# Shaping a minibinder for a regulator of nucleoside diphosphate kinase

The target is the regulator of nucleoside diphosphate kinase from Rhodoplanes serenus, possibly just one domain of it.

Target sequence: MRKSVIPAVRLPRADHGRLLQLARLASRDDHPVAAFLLAEVDRARVVDDAAEQGDVVVLDRWVTYRIDDGPIASHILVHPEAYVDARRQLSVLSPVGAALVGIPVGEPMPFATIEGVPRVVTALSVDPEPKVTSLTQWRRPAPRTAEHDPYDPGPSAA

Starting binder, 63 residues: MKKKKLILAAEQEVDPETGIGFSLPPEVLKLLKKNKKNFKLIIKIKRKKGKLIVKFYYYEFKN

Folding the sequences together gives this model.
Amino acid sequence: MRKSVIPAVRLPRADHGRLLQLARLASRDDHPVAAFLLAEVDRARVVDDAAEQGDVVVLDRWVTYRIDDGPIASHILVHPEAYVDARRQLSVLSPVGAALVGIPVGEPMPFATIEGVPRVVTALSVDPEPKVTSLTQWRRPAPRTAEHDPYDPGPSAA
Amino acid sequence: MKKKKLILAAEQEVDPETGIGFSLPPEVLKLLKKNKKNFKLIIKIKRKKGKLIVKFYYYEFKN
């Protein structure tokens, strides 16, 4: 049997509570990803330091990932209430985002597209530094046509 | 049609191969968080021009 094909889910306490509330809310109206996210949250183990170790995908951090043999992508994994910029952000209520959240870096995670096509996503890295996921008074969005902005510690910043 | 009018609240274009671009739009999330017992969300998905078009409708109904 293929039990070893699905990695364990580990969630920081704060993420677990937020995601459980979100998944329950989305399930009320049959959001296509809601049942999948709820199942992931339900089987998760709550861990104290996952976000600080950088070895598990968590909310509000950059994740670099690949779907099957496709191109590498990087996004900030976010709760839908903060989802305003699809170029930088990946919603946890997208199929890929729900599959990634709580998964250890390096572990392949199967998921299905909205149309039911099986895919596998693997997180390649997670930036351990928390990122601002909305426009706050502390930072302005950096112009992408300008060279690297030292005030915006994107995925290449350390 | 004062009570069960289906209202389009949001629309998303989604990559069908990856699902990237799909979310619960913030404006729809706000409607859900109002926690109204007489509110229902309907999500319709259609493939068009090689993309998935996702439409979020809602209506209000009596208890």

The target's site includes a helix and loop running from Leu22 to Val33, a patch around Pro80 and Glu81, the stretch from Leu90 to Val96, and Ile114, Glu115 and Arg119.

All structures and binding verdicts here are computed, and none has been checked by experiment. Each mutant is built on, and compared with, the baseline, meaning the best design so far. Swaps always refer to the binder.

## 1. Positions 18, 41, 45 and 52

Problem: How does the starting binder respond to p.Thr18Met, p.Leu41Asn, p.Ile45Leu and p.Leu52Trp?

Solution: Computed binding goes down sharply, and the baseline stays. The mutant cannot be placed reliably. Originally, binder Thr18 rests on target Ile67, binder Leu41 on target Asp29, and binder Leu52 on target Ile114 and Glu115. Any of these fits could be upset.

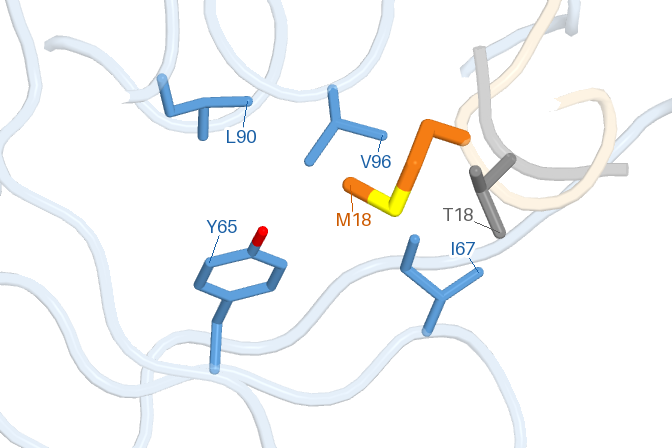
The p.Thr18Met swap, overlaid on the earlier pose near target Ile67 and Val96, with the old side chain gray, the new one orange and target residues blue. The close-ups each come from a single predicted structure, whose polar contacts are dashed; the description keeps to bonds found in a majority of the models.

## 2. Positions 22, 29, 40 and 47

Problem: What follows from p.Phe22Tyr, p.Leu29Met, p.Lys40Tyr and p.Arg47His?

Solution: The result is a large predicted loss, so the swaps are dropped. Binder Tyr22 hydrogen-bonds to target His31 but leaves Pro32. The salt bridges from binder Lys40 to target Asp29 and from binder Arg47 to target Glu115 vanish, although histidine keeps a hydrogen bond to the latter. Losing these charge pairs may contribute.

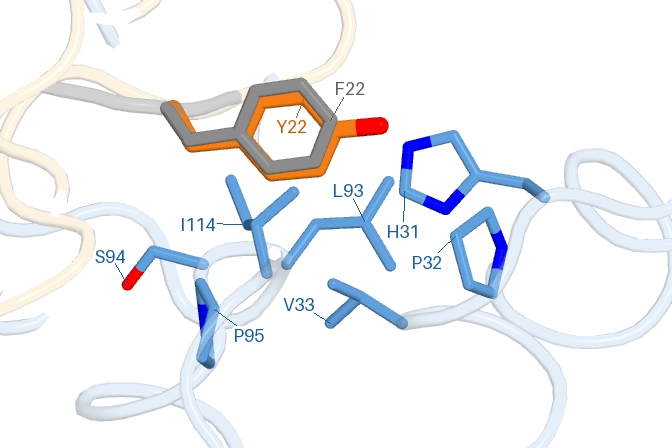
The p.Phe22Tyr swap among target His31, Pro32, Pro95 and Ile114.

## 3. Positions 39 and 41

Problem: What do p.Phe39Ile and p.Leu41Val do together?

Solution: This mutant is a better predicted binder and becomes the baseline. Binder Ile39 makes a backbone hydrogen bond to target Arg28, where phenylalanine had no steady contact. Binder Val41 preserves leucine's packing and backbone hydrogen bond with target Asp29. Both new residues are beta-branched, which suits a strand and may help align this one with the target.

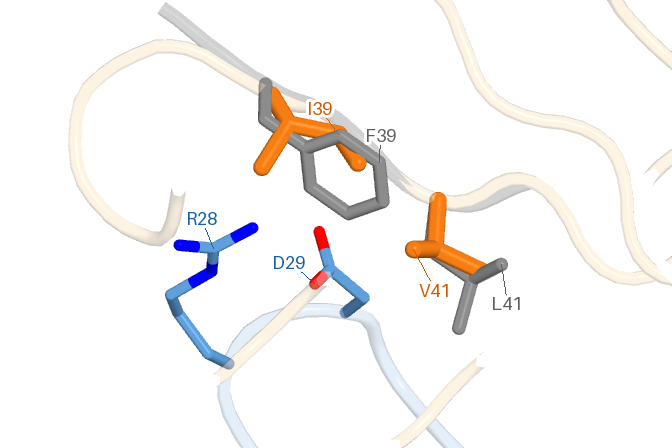
The p.Leu41Val and p.Phe39Ile swaps beside target Arg28 and Asp29.

## 4. Positions 22 and 32

Problem: How does a mutant with p.Phe22Leu and p.Leu32Tyr compare?

Solution: Computed binding goes up, and both swaps are carried forward. Binder Leu22 gives up target Val33 and Pro95 but stays against His31, Pro32, Ser94 and Ile114. On the binder's helix, Tyr32 retains target Leu25, reaches Arg28 and hydrogen-bonds to Asp29. A ring tipped with a hydroxyl plausibly suits this partly oily, partly charged surface, though the two swaps cannot be credited separately.

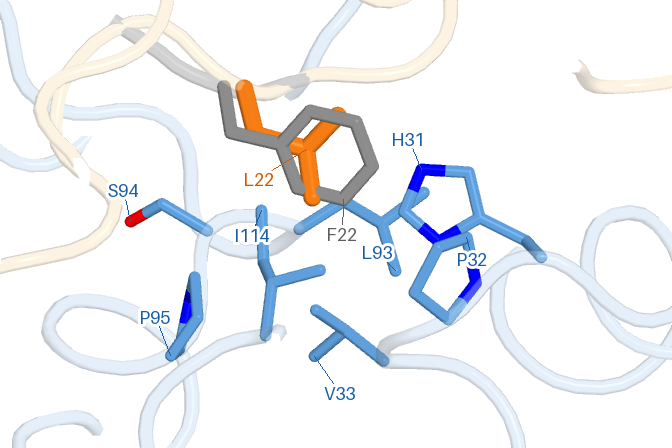
The p.Phe22Leu swap among target His31, Pro32, Ser94 and Ile114.

## 5. Positions 20 and 32

Problem: What is the effect of p.Ile20Gln with p.Tyr32Trp?

Solution: The pair is predicted to diminish binding and is set aside. Binder Gln20 adds hydrogen bonds to target His75 and Tyr83 and to the backbone of Ala86 and Gln89. Binder Trp32 still bonds to target Asp29 but loses Arg28, as does the backbone of binder Lys36. New hydrogen bonds, which must compete with water, may not repay that loss.

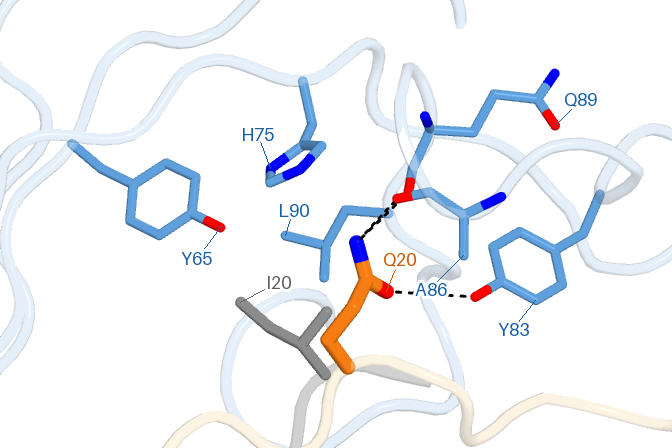
The p.Ile20Gln swap near target His75, Tyr83, Ala86 and Gln89.

## 6. Positions 14, 19, 24 and 37

Problem: What comes of p.Val14Leu, p.Gly19Phe, p.Leu24Met and p.Lys37Phe?

Solution: The mutant is a far poorer predicted binder, and the baseline holds. No dependable complex emerges. In the baseline, binder Leu24 lies against target Pro80 and Leu93, while the other three only graze the target. A ring replacing glycine might strain the binder's loop, but the cause is unresolved.

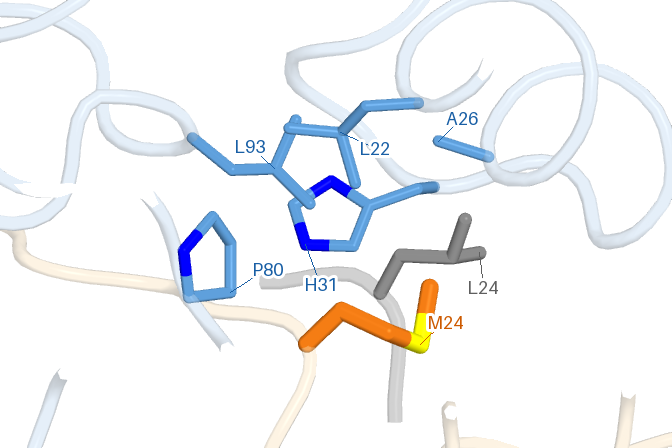
The p.Leu24Met swap near target His31, Pro80 and Leu93.

## 7. Positions 23 and 29

Problem: Where do p.Ser23Asn and p.Leu29Phe lead?

Solution: They give a predicted loss and are not kept. Binder Asn23 retains serine's hydrogen bonds to target His31 and Ser91 and adds one to the Pro80 backbone. Binder Phe29 extends from target Pro80 and Glu81 to target Leu22 and Leu25. The interface grows, so these contacts do not explain the decline.

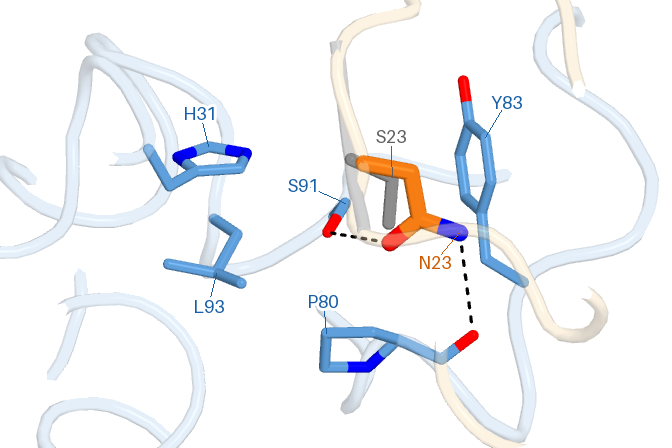
The p.Ser23Asn swap near target His31, Pro80, Tyr83 and Ser91.

## 8. Positions 20, 29, 32 and 39

Problem: How do p.Ile20Leu, p.Leu29Glu, p.Tyr32Arg and p.Ile39Leu fare?

Solution: The set is predicted to be deleterious, leaving the baseline in place. Binder Glu29 abandons target Pro80 and Glu81, perhaps repelled by the latter's charge. Binder Arg32 forms a salt bridge with target Asp29, but binder Lys40 loses its own. Binder positions 32, 36 and 39 all let go of target Arg28, which may outweigh binder Leu20 meeting target His75.

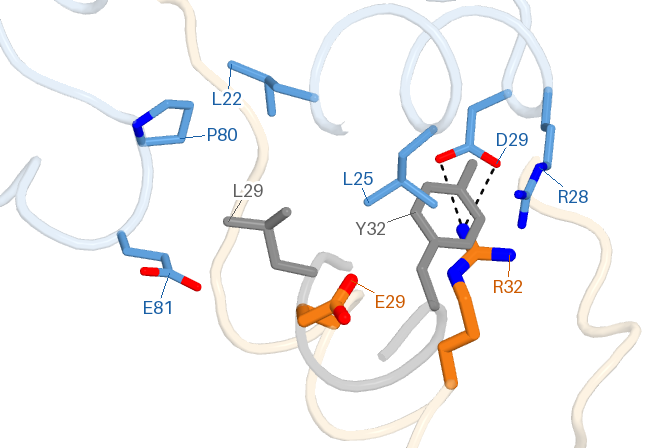
The p.Tyr32Arg and p.Leu29Glu swaps near target Leu25, Arg28, Asp29 and Glu81.

## 9. Positions 17, 21, 32 and 41

Problem: What happens with p.Glu17Trp, p.Gly21Leu, p.Tyr32Asp and p.Val41Lys?

Solution: Computed binding goes down steeply, and all four are discarded. The mutant's placement is uncertain. Aspartate would put a negative charge where binder Tyr32 bonds to target Asp29, and leucine would restrict a flexible loop glycine near target Tyr83. Either could hurt, as could the other swaps.

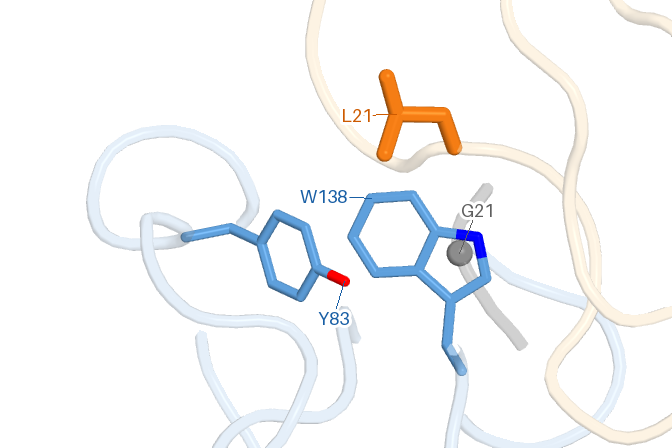
The p.Gly21Leu swap with target Tyr83 and Trp138.

## 10. Positions 24 and 39

Problem: What difference do p.Leu24Ile and p.Ile39Leu make?

Solution: They are predicted to be neutral, so the baseline is unchanged. Binder Ile24 keeps target Leu93 and trades Pro80 for Ala26 and His31. Binder Leu39 maintains the backbone hydrogen bond to target Arg28 this time, so that bond does not require a beta-branched residue. These similarly sized hydrophobic side chains appear interchangeable here.

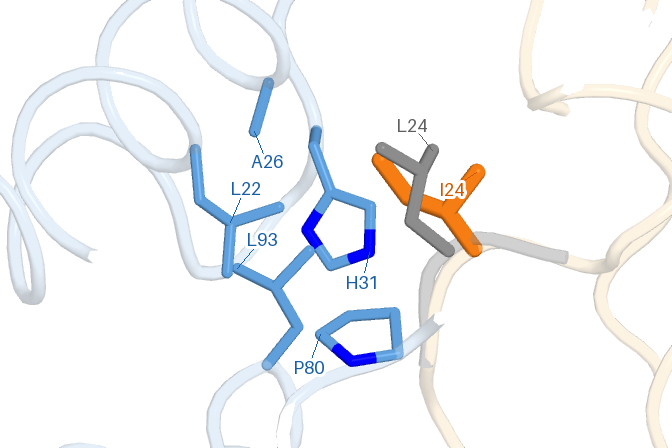
The p.Leu24Ile swap among target Ala26, His31, Pro80 and Leu93.

## 11. Positions 17 and 45

Problem: What results from p.Glu17Arg and p.Ile45Val?

Solution: Computed binding hardly moves, and neither swap is adopted. Binder Arg17 brings a like charge close to target Arg119, yet the backbone hydrogen bond between these positions survives. Binder Val45 settles against target Ile114, which isoleucine only brushed. The repulsion may be mild, or offset by that packing.

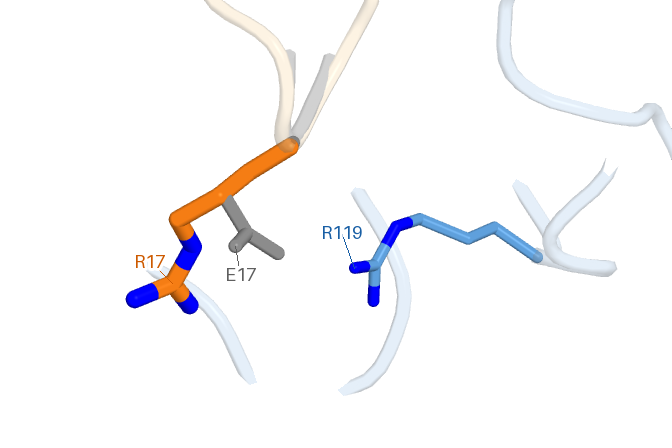
The p.Glu17Arg swap beside target Arg119.

## 12. Positions 17, 24, 29 and 45

Problem: How does the design take p.Glu17Lys, p.Leu24Ser, p.Leu29Lys and p.Ile45Leu?

Solution: A large predicted loss follows, and the baseline remains. No trustworthy binding arrangement is found. Binder Leu24 and Leu29 normally cover target Pro80, along with Leu93 and Glu81 respectively. Making both polar probably removes useful hydrophobic contact, a likelier cause than positive charge at position 17, which the previous mutant tolerates.

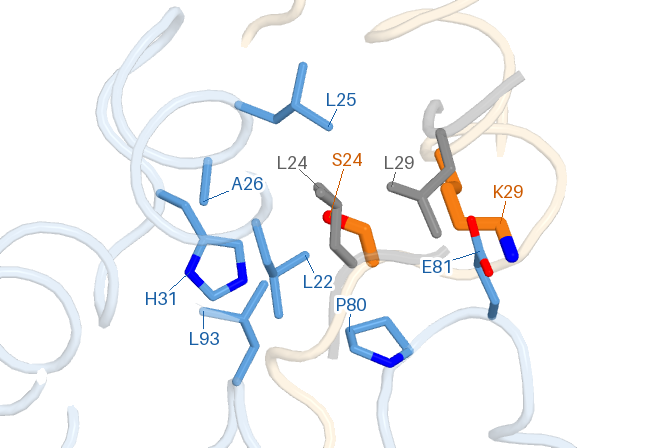
The p.Leu24Ser and p.Leu29Lys swaps, overlaid on the earlier pose near target Pro80, Glu81 and Leu93.

## 13. Positions 18 and 21

Problem: What about p.Thr18Ile combined with p.Gly21Lys?

Solution: These are predicted to diminish binding severely and are dropped. The model cannot seat the mutant with confidence. Binder Thr18, which touches target Ile67, loses its hydroxyl, and binder Gly21 gains a long side chain. Every mutant altering either position fares very poorly, suggesting a sensitive loop shape, although neither is changed alone.

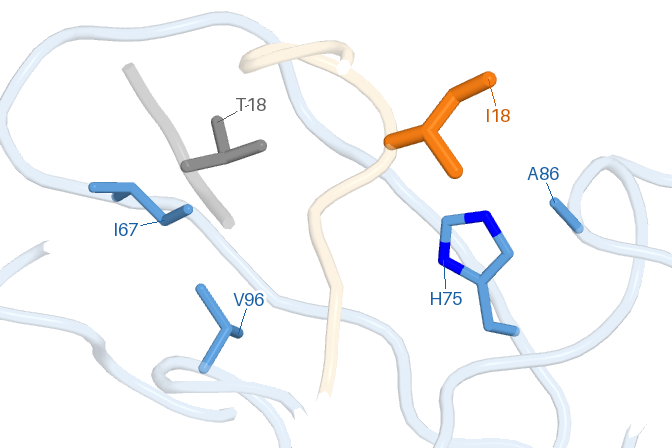
The p.Thr18Ile swap, overlaid on the earlier pose near target Ile67, His75 and Val96.

## 14. Positions 6, 26, 35 and 36

Problem: What do p.Leu6Tyr, p.Pro26Leu, p.Asn35Tyr and p.Lys36Gly bring?

Solution: They are predicted to boost binding, and all four enter the baseline. Binder Leu26 leans on target Glu81, where proline had no lasting contact. Binder Gly36 keeps the backbone hydrogen bond to target Arg28, and neither new tyrosine steadily touches the target. The gain could come from the added packing or from changes within the binder's fold.

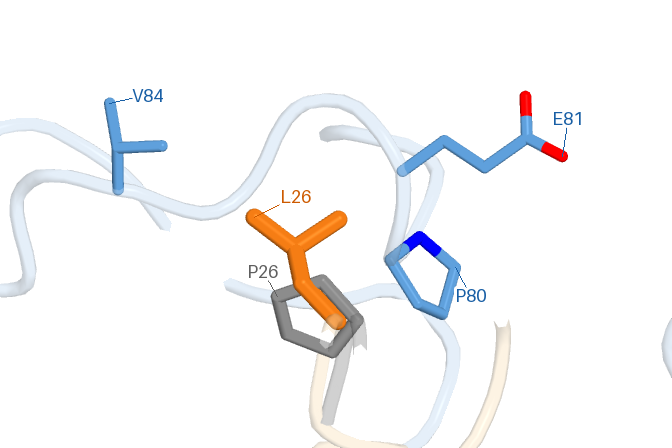
The p.Pro26Leu swap near target Pro80, Glu81 and Val84.

## 15. Positions 17 and 26

Problem: How do p.Glu17Gln and p.Leu26Phe affect the design?

Solution: Predicted binding is essentially level, so the baseline stands. Binder Gln17 gives up the salt bridge that glutamate makes with target Arg119 in this baseline, but retains the backbone hydrogen bond. Binder Phe26 only skims target Glu81. Neither the bridge nor close packing at position 26 seems essential.

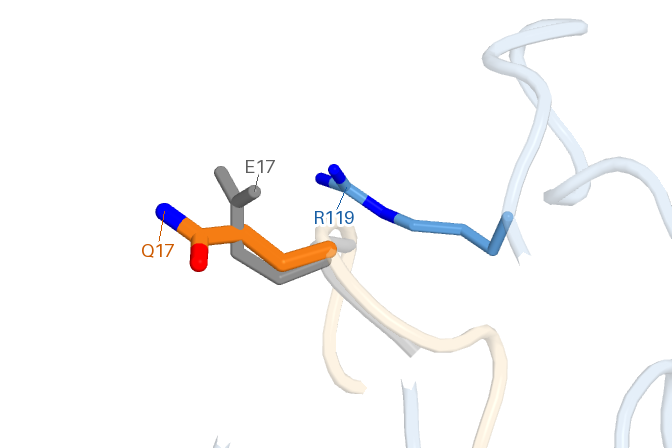
The p.Glu17Gln swap beside target Arg119, with the old binder overlaid on the new pose.

## 16. Positions 22 and 24

Problem: What is the outcome of p.Leu22Phe with p.Leu24Trp?

Solution: This is a much poorer predicted binder and is not retained. Binder Phe22 adds target Val33, while binder Trp24 exchanges target Pro80 for Leu25. Binder Ser23, between them, loses its backbone hydrogen bond to target His31, and binder Phe56 also leaves His31. Two bulky rings may push the loop out of position.

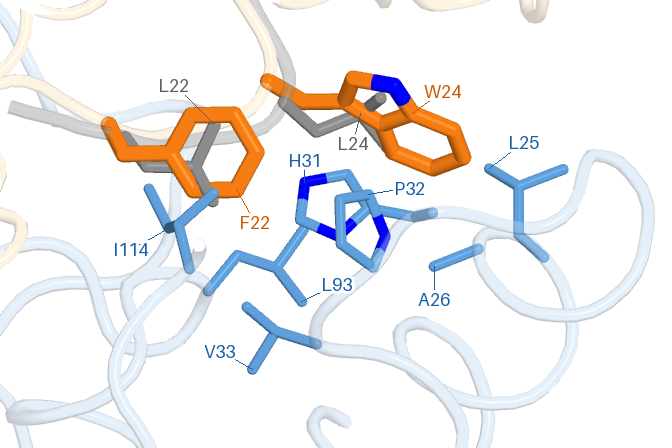
The p.Leu22Phe and p.Leu24Trp swaps around target Leu25, His31, Val33 and Leu93.

## 17. Positions 22, 24, 43 and 52

Problem: How do p.Leu22Tyr, p.Leu24Phe, p.Ile43Leu and p.Leu52Phe compare with the baseline?

Solution: Computed binding goes down, and the baseline is kept. Binder positions 22 and 43 lose their packing with target His31, and binder Ser23 again loses its bond to it. Binder Phe24 gains a backbone hydrogen bond with target Leu93 but leaves Pro80. Binder Phe52 keeps leucine's partners. Crowding near target His31 is again a plausible cause.

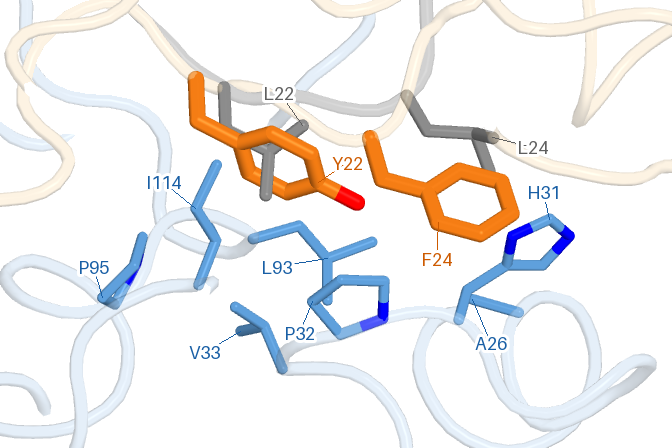
The p.Leu22Tyr and p.Leu24Phe swaps near target His31, Pro32, Leu93 and Ile114.

## 18. Positions 20 and 32

Problem: What do p.Ile20Val and p.Tyr32Arg produce?

Solution: The pair is predicted to be deleterious and is left behind. Binder Val20, like isoleucine, sits at the fringe of the interface. Binder Arg32 makes a salt bridge with target Asp29 but brings positive charge close to target Arg28, which loses its backbone hydrogen bond with binder Gly36. Uncharged tyrosine seems better suited to these oppositely charged neighbors.

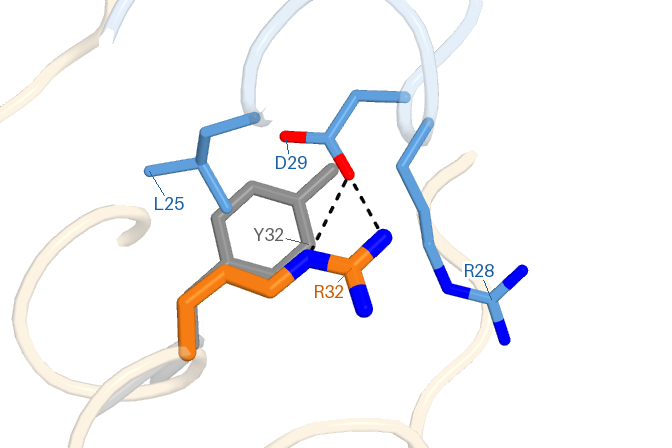
The p.Tyr32Arg swap beside target Leu25, Arg28 and Asp29.

## 19. Positions 23 and 47

Problem: What changes with p.Ser23Lys and p.Arg47Lys?

Solution: The mutant shows a predicted loss, so the baseline stays. Binder Lys47 preserves the salt bridge with target Glu115. Binder Lys23 keeps target His31 and Tyr83 but loses serine's hydrogen bond to Ser91. Since the asparagine mutant keeps that bond and also declines, small size may matter at this position.

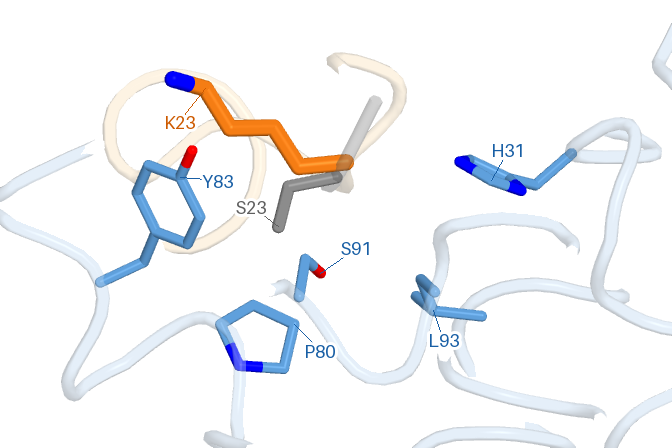
The p.Ser23Lys swap near target His31, Tyr83 and Ser91.

## What this target wants

The best design is mutant 14, which also carries the swaps from mutants 3 and 4. It is a far better predicted binder than the start, with a confidently modelled interface.

Final sequence: MKKKKYILAAEQEVDPETGIGLSLPLEVLKLYKKYGKNIKVIIKIKRKKGKLIVKFYYYEFKN

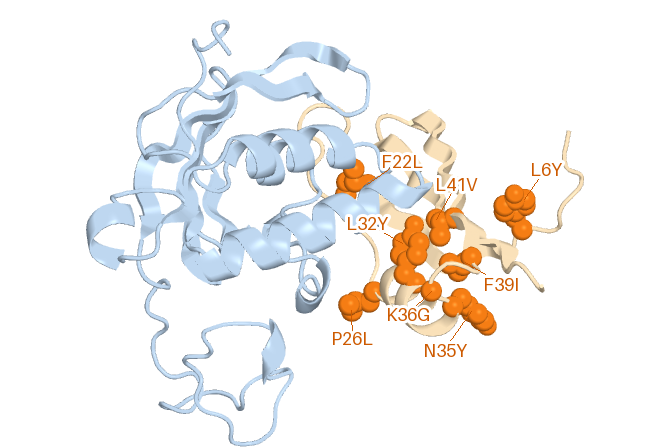
The final complex, with the target pale blue, the binder pale orange and side chains that differ from the start as orange spheres.

The predictions favor a compact binder loop around target His31: leucine at 22 against target Pro32 and Ile114, serine at 23 bonding to target Ser91, and leucine or isoleucine at 24 against target Leu93. They also favor retaining binder Thr18, Gly19 and Gly21, while position 17 is more forgiving.

On the binder's helix, the preferred residues are leucine at 29 against target Pro80 and Glu81, and tyrosine at 32 spanning target Leu25, Arg28 and Asp29. In the binder's strands, aliphatic residues at 39 and 41 supply backbone hydrogen bonds to target Arg28 and Asp29, Ile43 meets target His31, and Leu52 covers target Ile114. Positive charges at binder 40 and 47 pair with target Asp29 and Glu115.

The predictions disfavor paired aromatic rings at binder 22 and 24, larger residues at 23, charges at 29 or 32, and replacing the loop's glycines. These lessons are inferred from combined swaps, and extra contacts alone do not ensure a predicted gain.